Biochemist: The target is a DksA C4-type domain-containing protein from Streptomyces: MSDLSRSERIRLNEGLRDWLAYQLRQTERTLDELKREEEEDRRRREVARIEMSWKLQPARVEGAQPMLHRGNCGLYRTQLGYLDKEHVVIALEEFPELVMCEVCAPWGSLGIPRPPGQPGE

The starting antibody Fv, numbered sequentially along each chain, is: VH: EVQLVESGGGLVQPGGSLRLSCAASGFTIYDYMMHWVRQAPGKGLEWVASIDLEEDDTYYADSVKGRFTISADTSKNTAYLQMNSLRAEDTAVYYCARDFNDEGYTDSIAFEYWGQGTLVTVSS VL: DIQMTQSPSSLSASVGDRVTITCRASQDIIKDLAWYQQKPGKAPKLLIYSTSRLQSGVPSRFSGSRSGTDFTLTISSLQPEDFATYYCQQVNILTGRFTFGQGTKVEIK

Structural biologist: All structures and outcomes here are computed predictions, and real binding may differ.

Biochemist: The first trial changes the binder's light chain, L to F at position L:94 and G to A at position L:96. What happens?

Structural biologist: L:L94 rests against target L56, P66 and F95, while L:G96 grazes P58 and L80. The pair is predicted to be advantageous and becomes the running best. L:F94 keeps those contacts and a backbone hydrogen bond to target A59, adding A91 and E94, and L:A96 settles against target P58. Both probably fill this largely nonpolar surface better, though their contributions can't be separated.

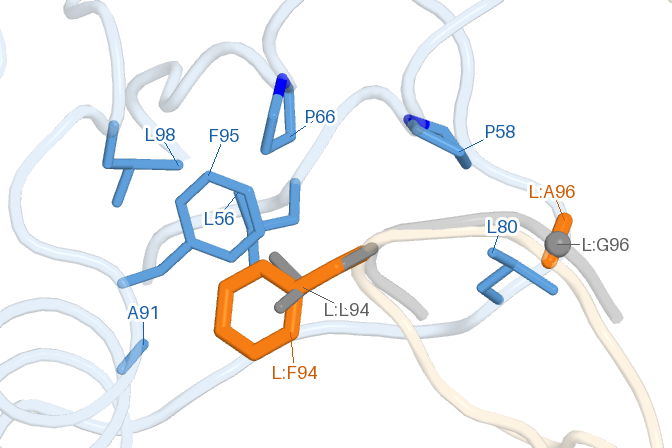
L to F at L:94 and G to A at L:96 near target L56, P58, P66 and F95, with old side chains gray, new ones orange and target residues blue. The close-ups each come from a single predicted structure, whose polar contacts are dashed; a bond that most other predictions lack is treated as absent in the text.

Biochemist: On the heavy chain, what about D to N at position H:57 and T to V at position H:106?

Structural biologist: H:D57 forms a salt bridge with target R60, and H:T106 brushes target G81 and Y82. This trial is predicted to be severely damaging. No reliable bound arrangement emerges, so contacts can't explain why.

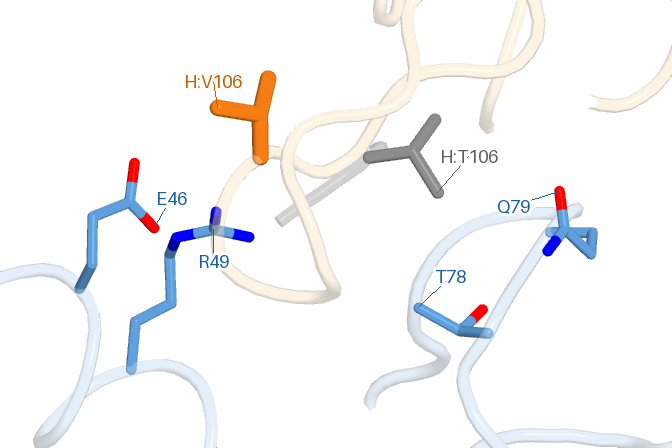
T to V at H:106, with target E46, R49, T78 and Q79.

Biochemist: And D to Y at position H:52, with I to L at position L:30?

Structural biologist: H:D52 lightly touches target R77 and Q79, as L:I30 does target H87. The mutations are predicted to be strongly damaging. The binder can't be placed with confidence, leaving the cause open.

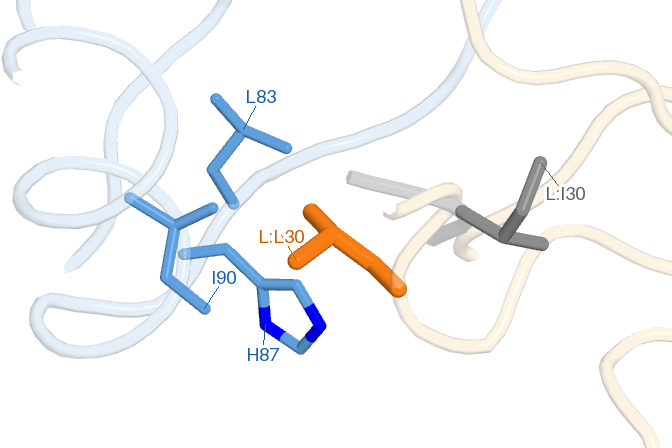
I to L at L:30, overlaid on the earlier design's pose, with target L83, H87 and I90.

Biochemist: How about D to S at position H:107 and F to K at position L:94?

Structural biologist: H:D107 skims target G81 and Y82, while L:F94 lies on the patch around target L56, P66 and F95. The prediction is a very damaging change, with no trustworthy pose. Putting a charge on that greasy patch is a plausible cost, but the serine may contribute.

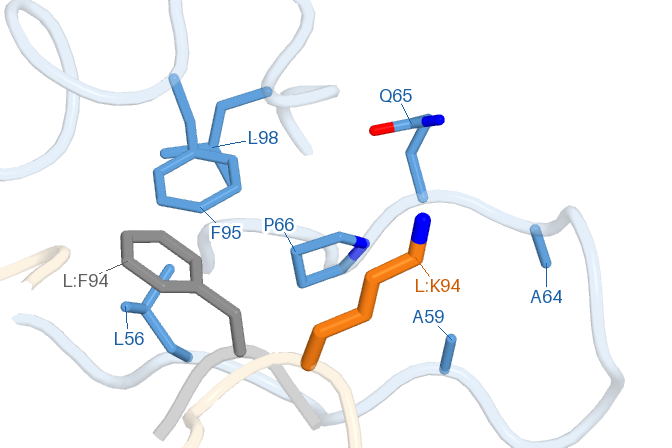
F to K at L:94, with target L56, P66, F95 and L98.

Biochemist: Suppose we take Y to W at position H:105 and F to I at position L:94?

Structural biologist: H:Y105 has no stable contact in the running best, and L:F94 covers that same patch. Together the mutations are predicted to be damaging. H:W105 reaches target I50, and L:I94 touches target P66, F95 and L98 but loses L56, A91 and E94. A smaller, branched side chain may span the patch less well than the ring.

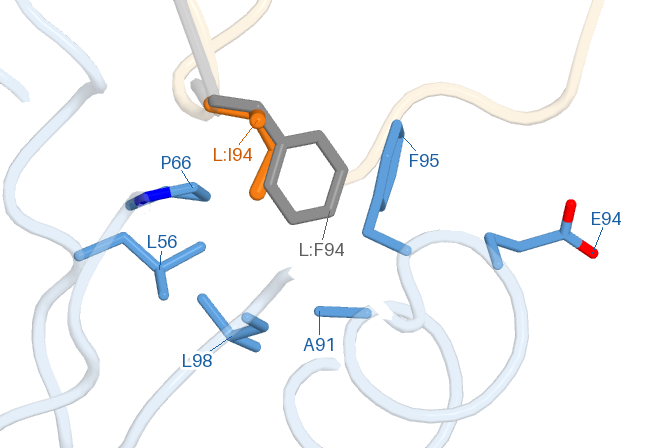
F to I at L:94, with target L56, P66, A91 and F95.

Biochemist: What of D to I at position H:31 and D to Q at position H:52?

Structural biologist: The backbone of H:D31 hydrogen-bonds to target Q79, and H:D52 sits at the fringe of target R77 and Q79. This pair is predicted to be damaging. The backbone bond survives and H:Q52 leans on Q79, so the contacts offer no clear explanation.

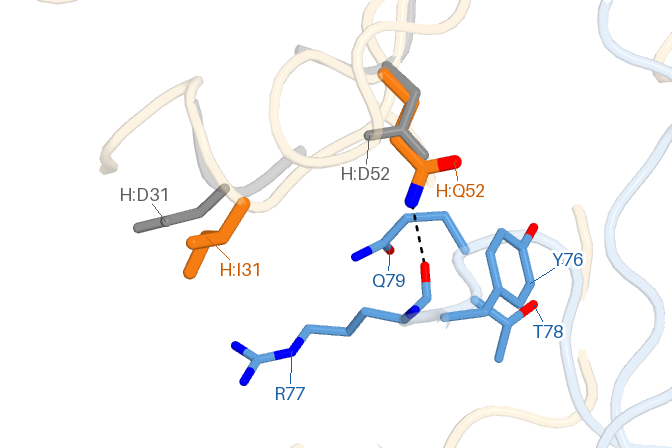
D to Q at H:52 and D to I at H:31, with target Y76, R77, T78 and Q79.

Biochemist: Next is D to T at position H:57 with T to Q at position H:106.

Structural biologist: H:D57 pairs with target R60, and H:T106 just reaches target G81 and Y82. These mutations are predicted to be tolerated, with no gain, so the running best stands. H:T57 still lies against R60, while H:Q106 finds no lasting partner. That salt bridge therefore seems dispensable, and its loss alone is unlikely to explain the second trial.

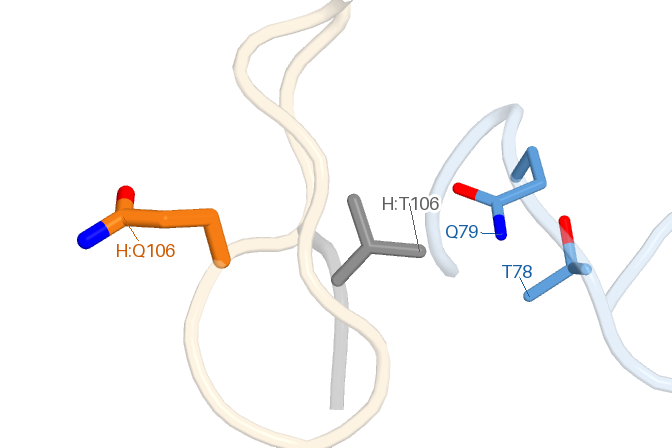
T to Q at H:106, with target T78 and Q79.

Biochemist: What follows from E to Q at position H:54 and Y to W at position H:105?

Structural biologist: H:E54 makes a salt bridge with target R77, whereas H:Y105 holds nothing steadily. The pair is predicted to be tolerated, about level with the running best, and isn't kept. H:Q54 stays against R77 without the charge pairing, and H:W105 meets target R49, I50 and Y82. A gain may offset a loss, or both may matter little. This also suggests that L:I94 is the likelier problem in the fifth trial.

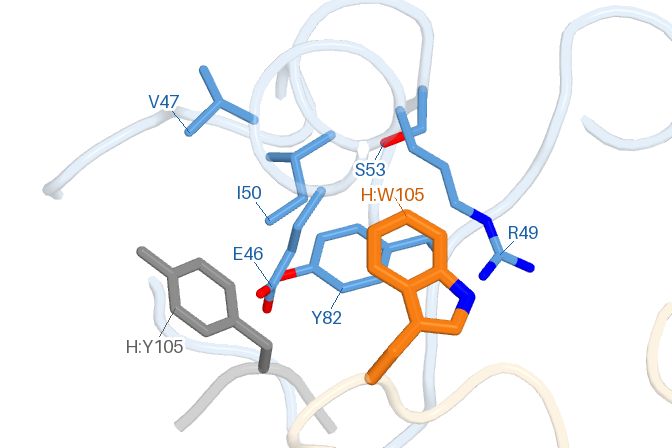
Y to W at H:105, with target E46, R49, I50 and Y82.

Biochemist: And D to P at position H:107 with I to P at position H:109?

Structural biologist: In this third heavy-chain binding loop, H:D107 has only glancing contact with target G81 and Y82, and H:I109 rests on target L80. The prolines are predicted to be advantageous, and both join the running best. H:P107 fits against target T78, Q79 and Y82, while H:P109 retains L80. Proline restricts the backbone, so the pair may hold the loop in a shape that suits this stretch.

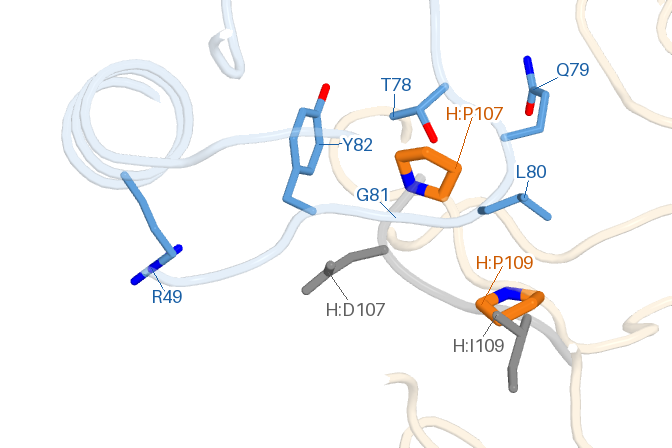
D to P at H:107 and I to P at H:109, with target T78, Q79, L80 and Y82.

Biochemist: From there, how do Y to H at position H:105 and I to L at position L:93 fare?

Structural biologist: H:Y105 now contacts target R43 and E46, and L:I93 contacts target L56 and L83. The combination is predicted to be advantageous and is carried forward. H:H105 only grazes E46, and L:L93 shifts to target L80. Nearby, L:F94 picks up contact with target E94, while L:I30 loses target I90. Leucine's different branching may seat the light-chain loop better, but neither mutation is tested alone.

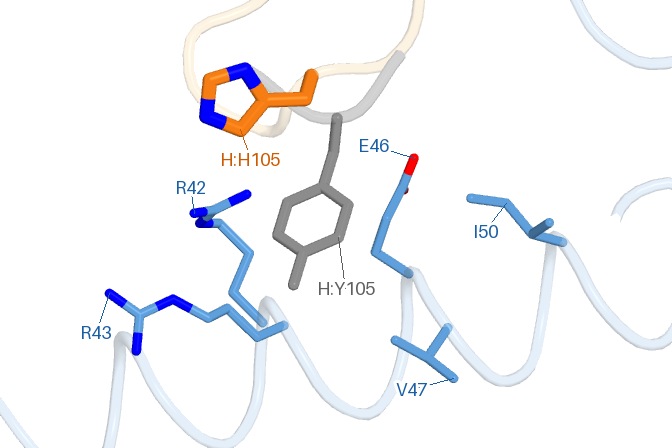
Y to H at H:105, with target R42, R43, E46 and I50.

Biochemist: What about Y to L at position H:30 and D to E at position H:99?

Structural biologist: H:Y30 hydrogen-bonds to target R77 through its backbone, and H:D99 scarcely reaches target Q79. The pair is predicted to be tolerated, leaving the running best unchanged. H:L30 keeps the bond, presumably because it needs no particular side chain. The longer H:E99 lies against Q79 without evident benefit.

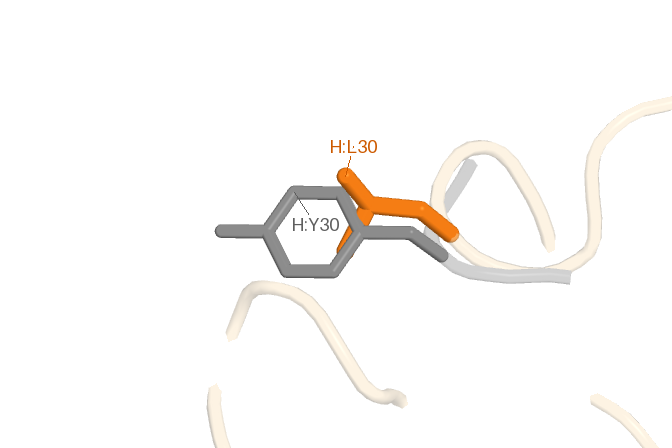
Y to L at H:30, with no target residue near enough to draw.

Biochemist: And D to S at position H:99, with I to L at position L:30?

Structural biologist: H:D99 is at the edge of target Q79, and L:I30 now sits on target H87 and A91. This trial is predicted to be tolerated, with little change, and isn't adopted. H:S99 hydrogen-bonds to Q79, while L:L30 only brushes H87, so the effects may cancel. Leucine can apparently be accommodated here, at least in this background.

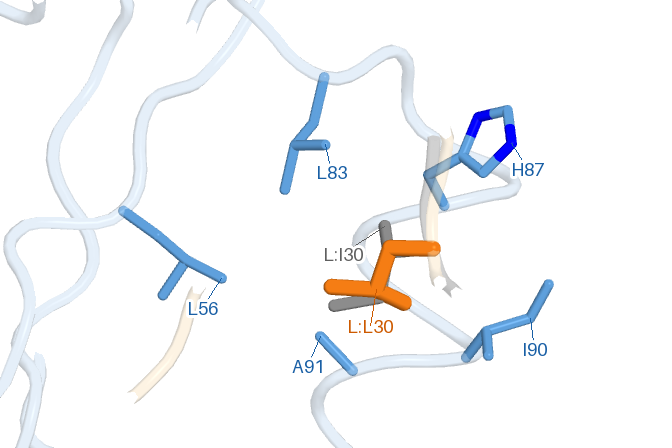
I to L at L:30, with target L83, H87, I90 and A91.

Biochemist: How does D to Q at position H:31 do alongside K to F at position L:31?

Structural biologist: H:D31 has its backbone bond to target Q79. L:K31 hydrogen-bonds to the backbone of target Y82 and lies along Y82 and H87. Replacing them is predicted to be highly damaging. Neither new residue keeps a stable contact, and H:M33 and H:P107 lose their packing against target Q79 and Y82, respectively. A phenyl ring can't donate lysine's hydrogen bond, which may be part of the cause.

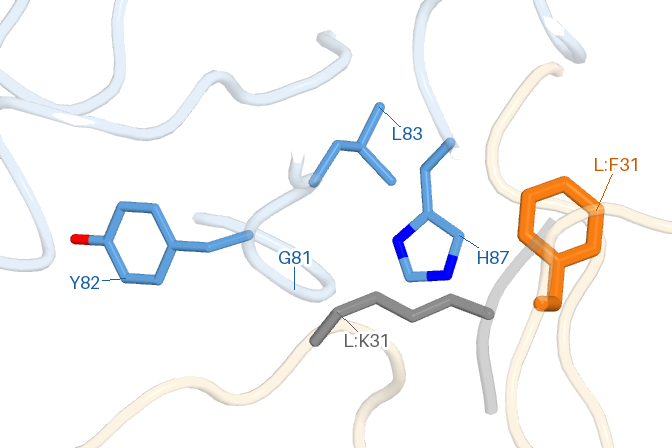
K to F at L:31, with target G81, Y82, L83 and H87.

Biochemist: What happens with P to M at position H:109 and T to K at position L:95?

Structural biologist: H:P109 rests on target L80, and L:T95 skims target P58. The predicted effect is severely damaging. H:M109 still meets L80, L:K95 grazes target P58 and A59, and small contact shifts elsewhere go both ways. These explain little, though losing proline's stiffness or adding a charge could unsettle the loops.

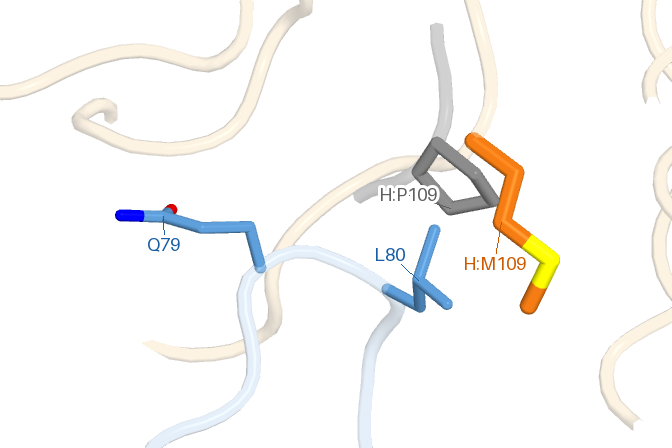
P to M at H:109, with target Q79 and L80.

Biochemist: Consider L to Y at position L:93 and A to M at position L:96.

Structural biologist: L:L93 sits against target L80, and L:A96 against target P58. The mutations are predicted to be very damaging, and no dependable complex emerges. Both side chains grow, so crowding is a reasonable guess.

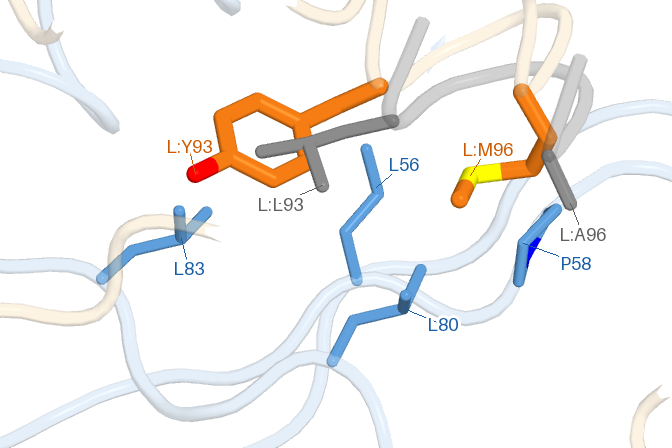
L to Y at L:93 and A to M at L:96, with target L56, P58, L80 and L83.

Biochemist: And D to Y at position H:52 with P to T at position H:107?

Structural biologist: H:D52 now forms a salt bridge with target R77, and H:P107 contacts target T78, Q79 and Y82. This pair is predicted to be damaging. H:Y52 trades the bridge for contact with Q79, H:T107 only brushes target L80 and G81, and H:D31 loses its bond to Q79. Either the lost charge pairing or a looser loop could be responsible.

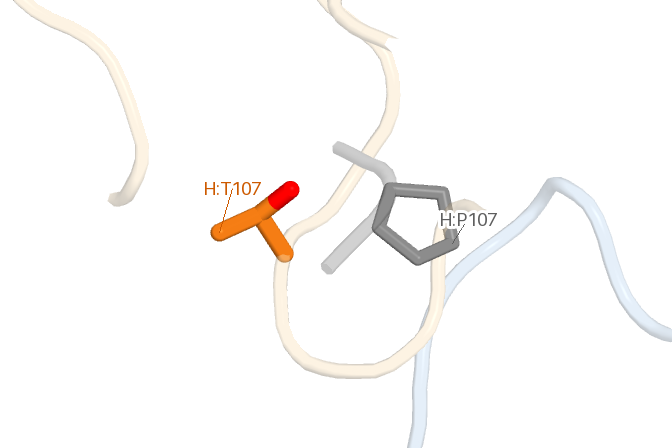
P to T at H:107, with the old binder overlaid on the new pose and no target residue close enough to draw.

Biochemist: Which design comes out best overall?

Structural biologist: The one from the tenth trial, carrying H:H105, H:P107, H:P109, L:L93, L:F94 and L:A96. It is predicted to be far better than the start, with moderate confidence in its interface. Its sequence is: VH: EVQLVESGGGLVQPGGSLRLSCAASGFTIYDYMMHWVRQAPGKGLEWVASIDLEEDDTYYADSVKGRFTISADTSKNTAYLQMNSLRAEDTAVYYCARDFNDEGHTPSPAFEYWGQGTLVTVSS VL: DIQMTQSPSSLSASVGDRVTITCRASQDIIKDLAWYQQKPGKAPKLLIYSTSRLQSGVPSRFSGSRSGTDFTLTISSLQPEDFATYYCQQVNLFTARFTFGQGTKVEIK

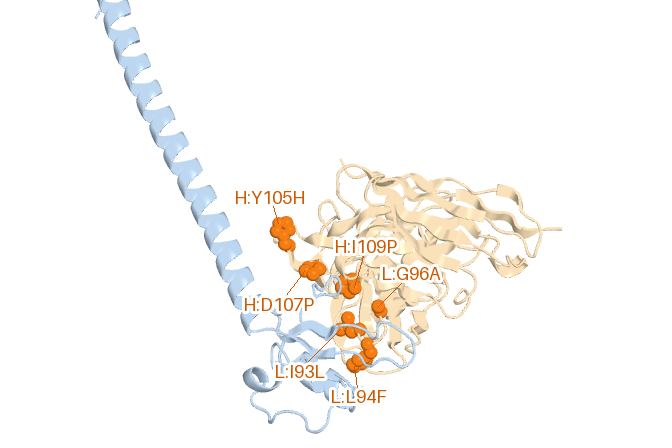
The final complex, with the target pale blue, the binder pale orange and side chains that differ from the start as orange spheres.

Biochemist: So what does this target want from a binder?

Structural biologist: Since the mutations all come in pairs, single-position preferences are inferences. In the light chain, the predictions favor an aromatic ring at L:94 on the patch formed by target L56, P66, A91 and F95. Beside it they favor modest nonpolar residues, leucine at L:93 against target L80 and alanine at L:96 against target P58. They also favor keeping L:K31 as a hydrogen-bond donor to the backbone of target Y82.

In the heavy chain, they favor prolines at H:107 and H:109 along target T78 to Y82, and retaining H:D31 and H:D52 near target Q79 and R77. H:30, H:54, H:99 and H:105 look more permissive, while results at H:57 and H:106 depend on the replacements. They argue against a charged or smaller branched residue at L:94, added bulk at L:93 and L:96 together, and replacing either proline.